An arginine on a helix near the C-terminus of this type II methyltransferase gives the site its character: it offers the starting minibinder both a positive charge to pair with and a long side chain to lie against.

Target sequence: MKELTGETDDEYNVHCNLPINNIICSEASKLLKTFPNNCIDLVVTSPPYDNLRDYKGYSFDFKSIAKELFRVIKEGGVVVWVVADATIDGSETGTSFKQALHFKEIGFNLYDTMIYRRLGMRFPESSRYYPCFEFMFVLSKGKPKTINLIKDRKNITVGQKLARKSQDRNKDGELKPNSAYRLDKNRRILSYGVRWNIWEYHTGGVGKSYKEPFVSKHPAVFPEKLAEDHIKSWSNEEDIVLDPMCGSGTTCKMALKNNRKFIGIDISEEYCEIARRRLKPFLEQRKLI

Starting binder, 63 residues: MTLEENVKLMAYFSKKEQKIVAKFIKENGYTAEQVFQTMAENGFGGDEQLRQAVEEVYAEPDQ

Backbone model:
């Protein structure tokens, strides 16, 4: 390596040899072996489903990647593994189930089996019910250290009986501001509870009814809101979010937009270039320190 | 990655990000007509947002 004028650069990175806020073109397990133990806060990724034509003949070595993910995830860190099975010769592969169980065998807790329900897409089938979901396996190393549950499930019942009369004088006789809120209107006060573990997202571009879902799968199709919701749920600002199979970089983009650090890995130089171009405006706007 | 893969990728992006991919496609030597043909072959021939993104990119001066 060329001599660095940054004695500050060497000091800045001397104890952490991580490619923070970068997209690296590499096979995932190869690069992950260079990472120290317990250095990643969160993984959000969607692996290749049926292994390979999309990556020009490179095979997806699940077991090696899973082993390295367990090693590099911090105690209390989370892996979100978004997968579905292909159907081959009339039978689903079952790969998602085998992967979830293998994560358990190597030491992860299967903290939650969540469902990503795809919305707004046509799924014509002549001999099967239309497929409409993928799994989001939430895996943890020990008990999750960061849990920021989303509370956007409306509770309609709460608003029907809430206070129609309020007169709020504290014991010293002062009126509370606006405590005489007019409840005589047909007002419902909505409160929000913790979200169900079935999450709904549109898979494609915003609201386009004529867009067809790609049939077999497209490893780069990954809803931004899905990634964002998991990033916010399982990490805090400045935490390190890894996508070891980042494709076009959606997880990395959403991490960056939400003030997390990211590391993206993909074996395809073309995907890496697209991801770098997508991220560039947000990196420039943030002005990394 | 093939032209078909790139067109399928764009179908799921916002117009801004469709233009990022379209610029990559243009830099790799594909014509707008090849893109439109690929869109039609894969069921995206009626995607007006994507068509406009491609047209805008191909109307720009080369860099």
């Amino acid at each position: 390596m060329k001599e660095l004028t940054g004695e500050t650069d060497d000091e800045y990175n001397v104890h952490c040899n991580l490619p923070i806020n970068n997209i690296i073109c590499s096979e995932a397990s190869k690069l992950l072996k260079t990472f120290p133990n317990n250095c990643i806060d969160l993984v959000v990724t969607s692996p290749p489903y049926d292994n390979l034509r999309d990556y020009k003949g490179y095979s997806f070595d699940f077991k090696s990647i899973a082993k390295e993910l367990f090693r590099v995830i911090k105690e209390g860190g989370v892996v979100v593994w978004v997968v579905a099975d292909a159907t081959i010769d009339g039978s689903e592969t079952g790969t998602s189930f085998k992967q979830a169980l293998h994560f358990k065998e190597i030491g992860f807790n299967l903290y939650d089996t969540m469902i990503y329900r795809r919305l707004g897409m046509r799924f014509p089938e002549s001999s099967r019910y239309y497929p409409c979901f993928e799994f989001m396996f939430v895996l943890s190393k020990g008990k999750p250290k960061t849990i920021n549950l989303i509370k956007d499930r409306k509770n309609i019942t709460v608003g029907q009986k809430l206070a129609r009369k309020s007169q709020d004088r504290n014991k010293d006789g002062e009126l509370k501001p606006n405590s005489a809120y007019r409840l005589d209107k047909n007002r419902r006060i909505l409160s929000y509870g913790v979200r169900w573990n079935i999450w709904e997202y549109h898979t494609g571009g915003v609201g386009k009814s004529y867009k067809e879902p790609f049939v077999s799968k497209h490893p780069a199709v990954f809803p931004e809101k899905l990634a964002e919701d998991h990033i916010k749920s399982w990490s805090n600002e400045e935490d390190i979010v890894l996508d070891p199979m980042c494709g076009s970089g959606t997880t990395c983009k959403m991490a960056l937009k939400n003030n997390r650090k990211f590391i993206g890995i993909d074996i395809s130089e073309e995907y890496c270039e697209i991801a770098r171009r997508r991220l560039k405006p947000f990196l420039e706007q943030r002005k990394l320190i | 990655m093939t032209l078909e893969e790139n067109v399928k990728l764009m179908a799921y992006f916002s117009k801004k990000e469709q233009k990022i991919v379209a610029k990559f496609i243009k830099e790799n030597g594909y014509t707008a007509e090849q893109v439109f043909q690929t869109m039609a072959e894969n069921g995206f021939g009626g995607d007006e947002q994507l068509r406009q993104a491609v047209e805008e990119v191909y109307a720009e001066p080369d860099q």

That arginine is the target's Arg278. The binder's second helix runs past it toward Glu270, while its first helix reaches the target loops around Ser248 and Val221. All structures and binding changes here are computed predictions, with no laboratory measurement behind them.

## Design 1

N6L + E17D scores far above the start and becomes the working design. In the binder's second helix, Asp17 keeps the glutamate's salt bridges to target Lys253 and Arg278, and stays near the like charge of Glu224. Leu6 only grazes target Ile274, as the asparagine did, and binder Leu9 loses its contact there. These contacts don't explain the gain or assign it to either mutation.

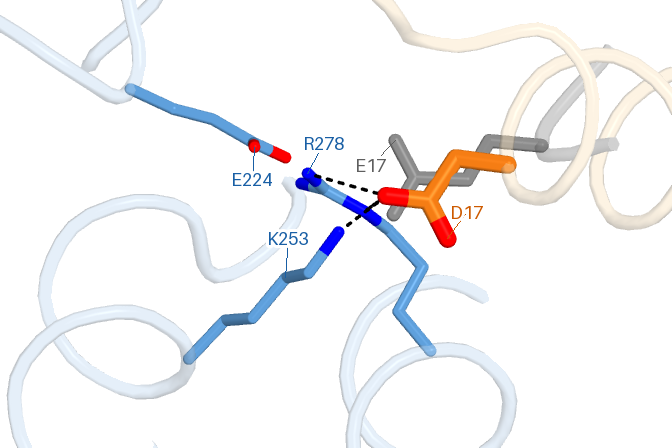
E17D, with the old side chain in gray, the new one in orange, and target Glu224, Lys253 and Arg278 in blue. Throughout, dashed lines are the polar contacts of just the one model drawn; the text counts only contacts that most of the models share.

## Design 2

The predicted effect of I20H + G43P is strongly negative. His20 still lies against target Arg277 and Arg278, and Pro43 makes fuller contact with target Tyr210 than glycine did. A more polar side chain may suit the arginine stems poorly, or proline may strain the binder's loop.

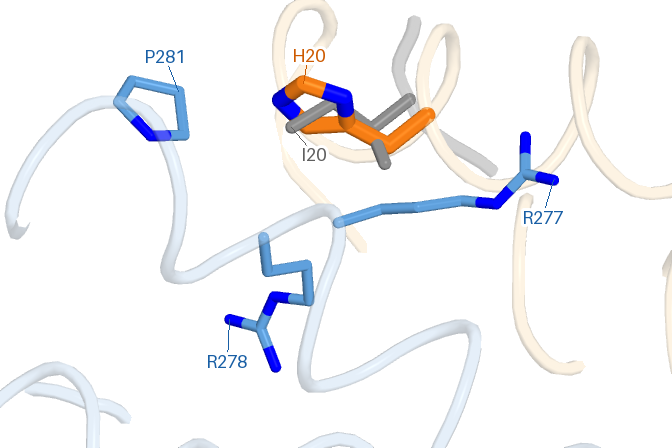
I20H beside target Arg277, Arg278 and Pro281.

## Design 3

N28K is predicted to be helpful and joins the working design. Asn28, on the second helix, has no stable partner, whereas the longer, positive lysine reaches target Glu270. That new salt bridge is the likely source of the gain.

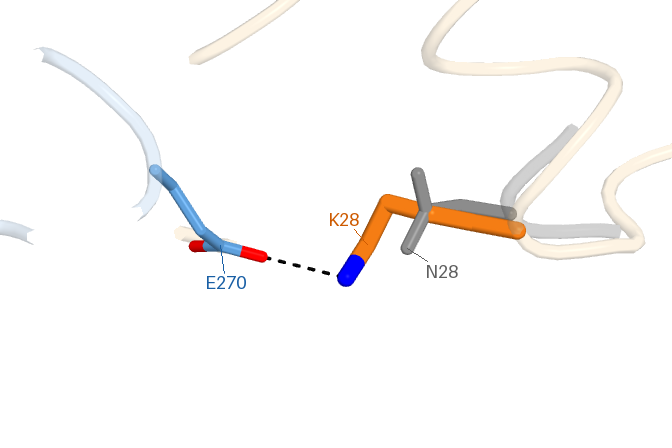
N28K and target Glu270.

## Design 4

With L6K + K8L + F13Y, the binder is predicted to bind more weakly. Lys6 gains a salt bridge to target Glu270, Leu8 keeps the lysine's contacts with Phe214 and His218, and Tyr13 adds hydrogen bonds to Ser248 and Arg278. Perhaps the new polar groups don't recover the cost of shedding water.

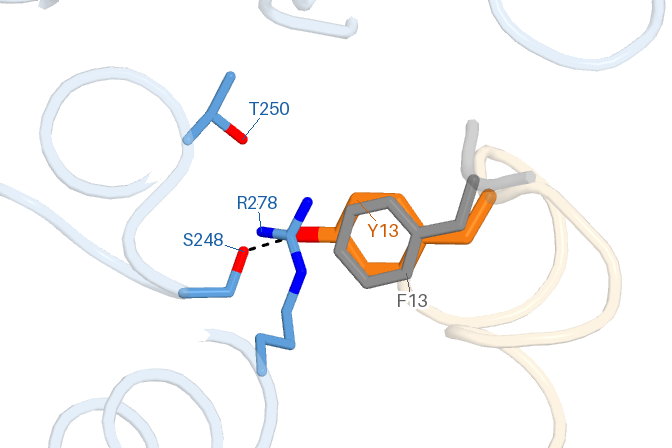
F13Y among target Ser248, Thr250 and Arg278.

## Design 5

D17Q alone is predicted to be very harmful. The binder can no longer be placed reliably, so there are no new contacts to read. Neutral glutamine cannot replace the aspartate's salt bridges to target Lys253 and Arg278, which suggests that this charge anchors the interface.

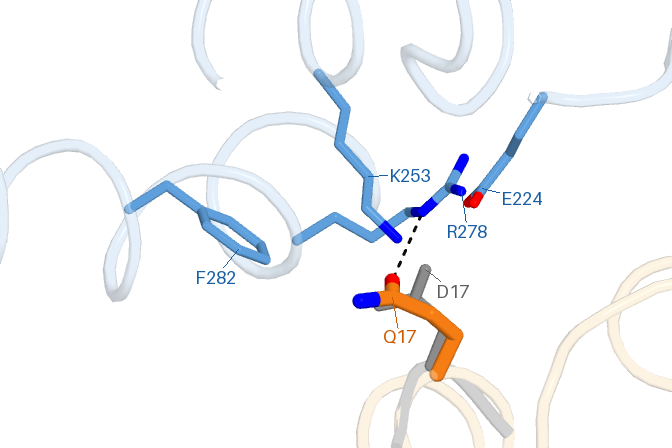
D17Q with target Glu224, Lys253, Arg278 and Phe282.

## Design 6

A11D + D17Y + E27A falls far below the working design, and its placement is uncertain. It removes the acids paired with target Lys253, Arg278 and Arg277, and adds one where binder Ala11 brushed target Gly204. Losing Asp17 could be enough by itself.

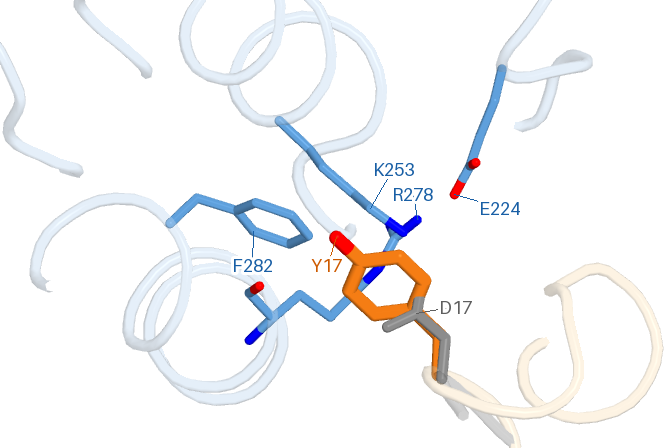
D17Y, laid onto the earlier design's pose, near target Lys253 and Arg278.

## Design 7

For E5S + G43Q, the predicted effect is large and negative, with no dependable binding geometry. Binder Glu5 had no lasting contact and Gly43 only skimmed target Lys208, so the old contacts offer little explanation. The loop may need glycine's backbone freedom.

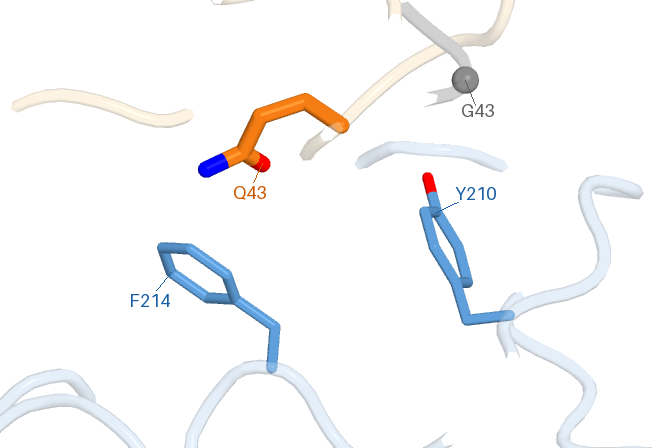
G43Q, superimposed on the earlier design's pose, with target Tyr210 and Phe214.

## Design 8

I20A + F44M scores below the working design. Ala20 still touches target Arg277 but no longer reaches Arg278, while Met44 takes over the phenylalanine's contact with target Tyr210. Lost packing against Arg278 is a plausible cost, despite contacts gained elsewhere, though the two mutations aren't separated.

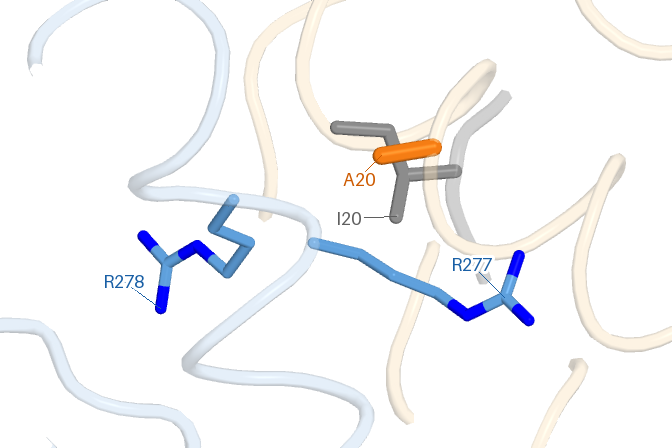
I20A against target Arg277 and Arg278.

## Design 9

Y12E + F24L is predicted to bind much more weakly. Glu12 hydrogen-bonds to the backbone of target Gly204 and keeps Val221, but gives up Phe214. Leu24 retains only Ile274 from the phenylalanine's footprint on target Glu270, Glu273 and Ile274. Both mutations shrink the nonpolar surface, and either could be responsible.

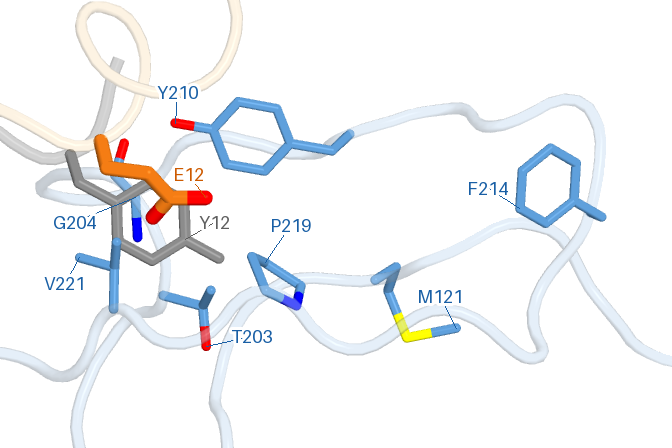
Y12E amid target residues including Gly204, Phe214 and Val221.

## Design 10

L9I + D17A + I20R has a strongly negative predicted effect and yields no trustworthy complex. The Asp17 salt bridges are gone, and Arg20 would bring positive charge up to target Arg277 and Arg278. Any effect of Ile9, where leucine met target Ser248 and Tyr271, is obscured.

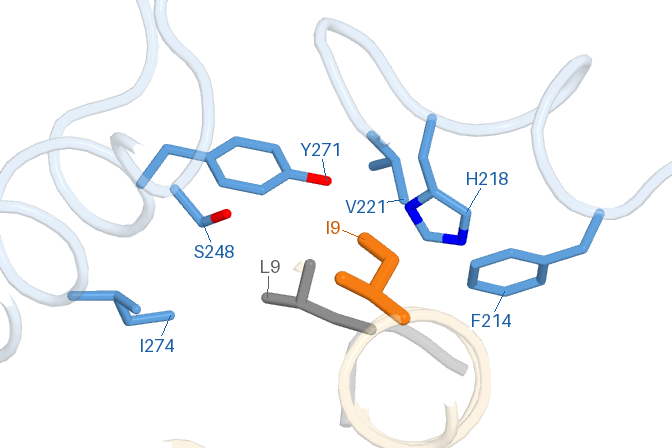
L9I, laid onto the earlier design's pose, near target Ser248, Tyr271 and Ile274.

## Design 11

K8V + F13Q scores far below the working design, leaving the binder's position unresolved. Lys8 had rested on target Phe214 and His218, and Phe13 on Ser248 and Arg278. Glutamine may be too polar for the latter spot, and valine is a poor helix former.

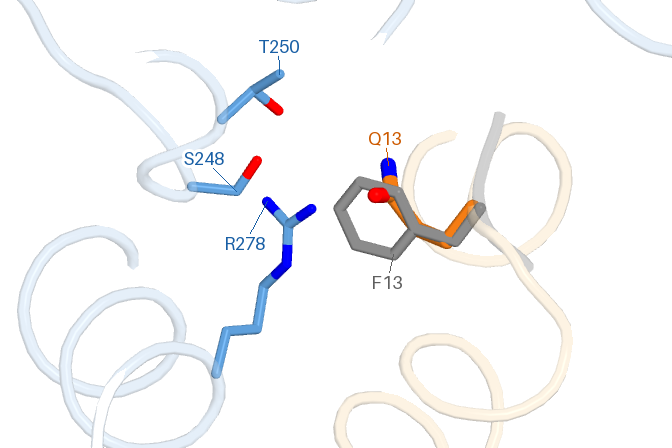
F13Q, overlaid on the earlier design's pose, with target Ser248, Thr250 and Arg278.

## Design 12

L9M + Y12F is predicted to be harmless but no better, and isn't carried forward. Met9 keeps target Ser248 and Tyr271 and adds Ile274. Phe12 stays on Val221, trading Phe214 for Thr203, Gly204 and Pro219. Both first-helix positions seem to accept conservative hydrophobic replacements.

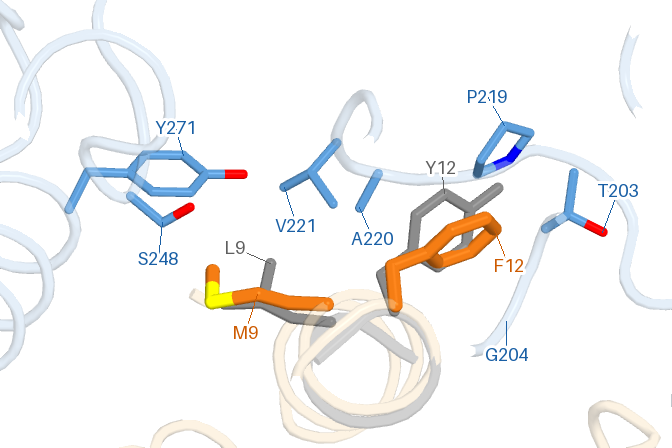
Y12F and L9M with target residues including Pro219, Val221, Ser248 and Tyr271.

## Design 13

K8Q leaves predicted binding essentially unchanged, and the working design keeps its lysine. Glutamine lets go of target Phe214 and His218 without finding another partner, so those contacts probably contribute little.

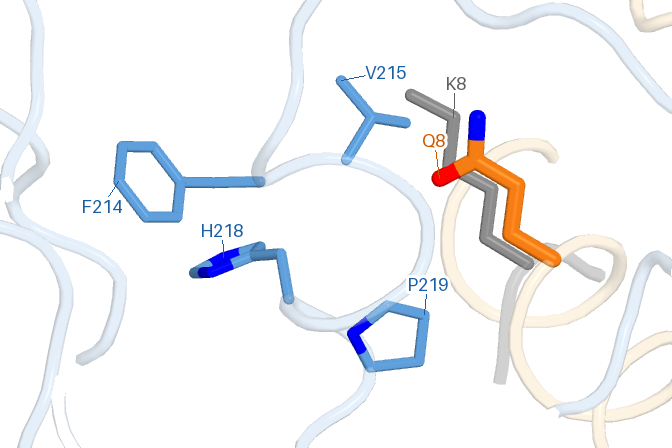
K8Q near target Phe214 and His218.

## Design 14

F13W is predicted to be very harmful. Tryptophan preserves the phenylalanine's contacts with target Ser248 and Arg278 and even adds Ile274. The larger ring may be too bulky for a position so close to the Arg278 salt bridge, although the contacts alone don't show this.

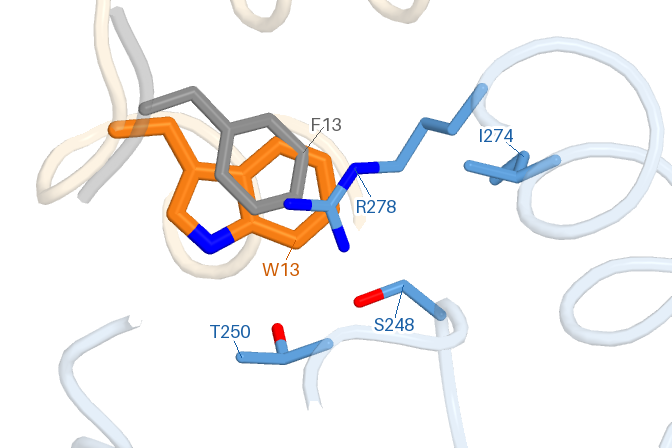
F13W among target Ser248, Thr250, Ile274 and Arg278.

## Design 15

F13L + S14P + K16E is predicted to bind more tightly and becomes the working design. Leu13 keeps target Arg278 but releases Ser248, and Pro14 settles against Glu224, where serine had no regular contact. Lys16 only brushed target Pro281 and Phe282, whereas Glu16 forms a salt bridge with Lys253, despite nearby Glu224. The added charge pair, a stiffer loop and the smaller residue 13 could each contribute.

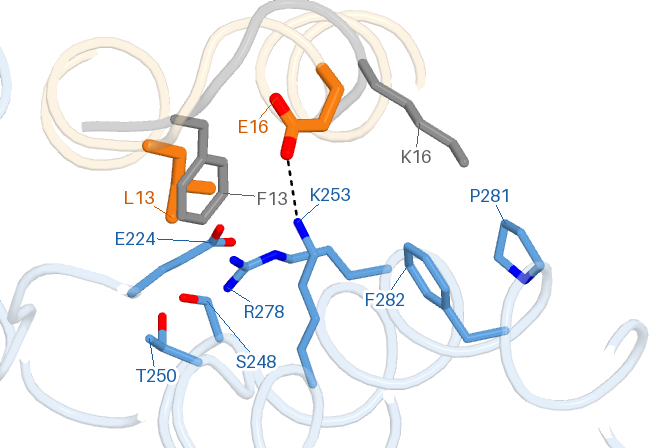
F13L and K16E with target residues including Glu224, Ser248, Lys253 and Arg278.

## Design 16

Y12L scores about level with the new working design, so tyrosine stays. Leucine holds on to target Val221 and exchanges Met121 for His218. Hydrophobic contact here apparently doesn't require an aromatic ring.

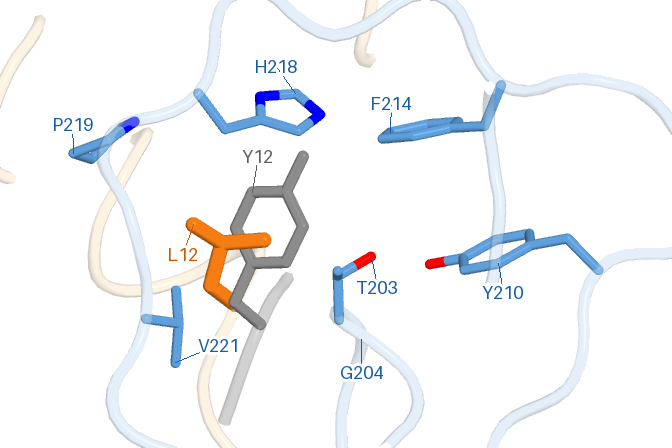
Y12L beside target residues including His218 and Val221.

## Design 17

L9W + E27W + G43H is predicted to bind far more weakly, and no credible arrangement emerges. Trp9 may overfill the space leucine occupied among target Ser248, Tyr271 and Ile274. Trp27 forfeits the salt bridge to target Arg277, and the binder's loop again loses its glycine, so the cause can't be singled out.

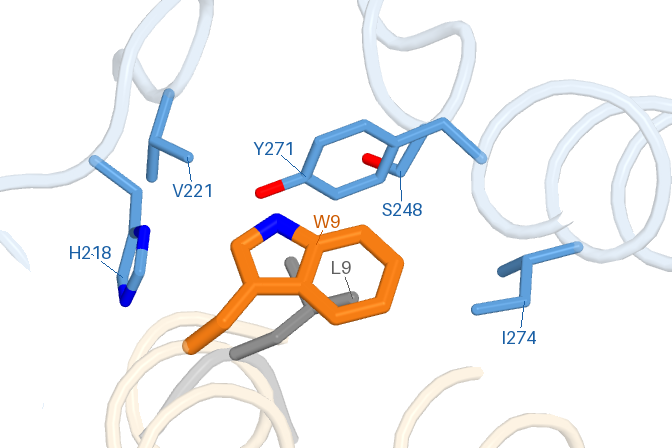
L9W, laid onto the earlier design's pose, near target Ser248, Tyr271 and Ile274.

## What this target wants

The best overall is design 15, which carries N6L + F13L + S14P + K16E + E17D + N28K. It scores far above the start and has a confidently predicted interface.

Final binder: MTLEELVKLMAYLPKEDQKIVAKFIKEKGYTAEQVFQTMAENGFGGDEQLRQAVEEVYAEPDQ

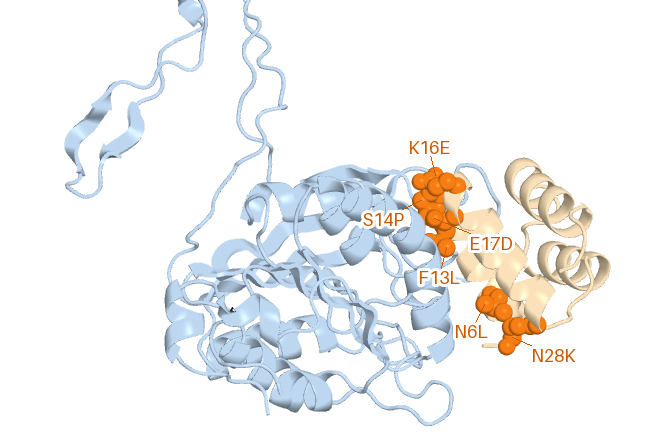
The final complex, with the target in pale blue, the binder in pale orange and side chains that differ from the start as orange spheres.

The predictions favor a second helix whose charges complement the target's. The clearest cases, each supported by a single mutation, are binder Asp17 pairing with target Lys253 and Arg278, and binder Lys28 reaching target Glu270. The binder's Glu16 and Glu27 extend the pattern to Lys253 and Arg277, though neither is tested alone.

Around those charges, they favor hydrophobic binder residues of fitting size: Leu9 against target Tyr271 and Ile274, leucine or phenylalanine at 13 against Arg278, Ile20 across Arg277 and Arg278, and Phe24 over Glu270, Glu273 and Ile274. Binder position 12 accepts tyrosine, phenylalanine or leucine against target Val221, and position 8 tolerates glutamine.

The predictions argue most directly against neutralizing Asp17 or placing tryptophan at 13. On the weaker evidence of combined mutations, they also disfavor polar residues at 13, an acid at 12, small or basic residues at 20, tryptophan at 9 and replacing Gly43. Extra contacts alone are a poor guide, since several designs gain them and still lose predicted affinity.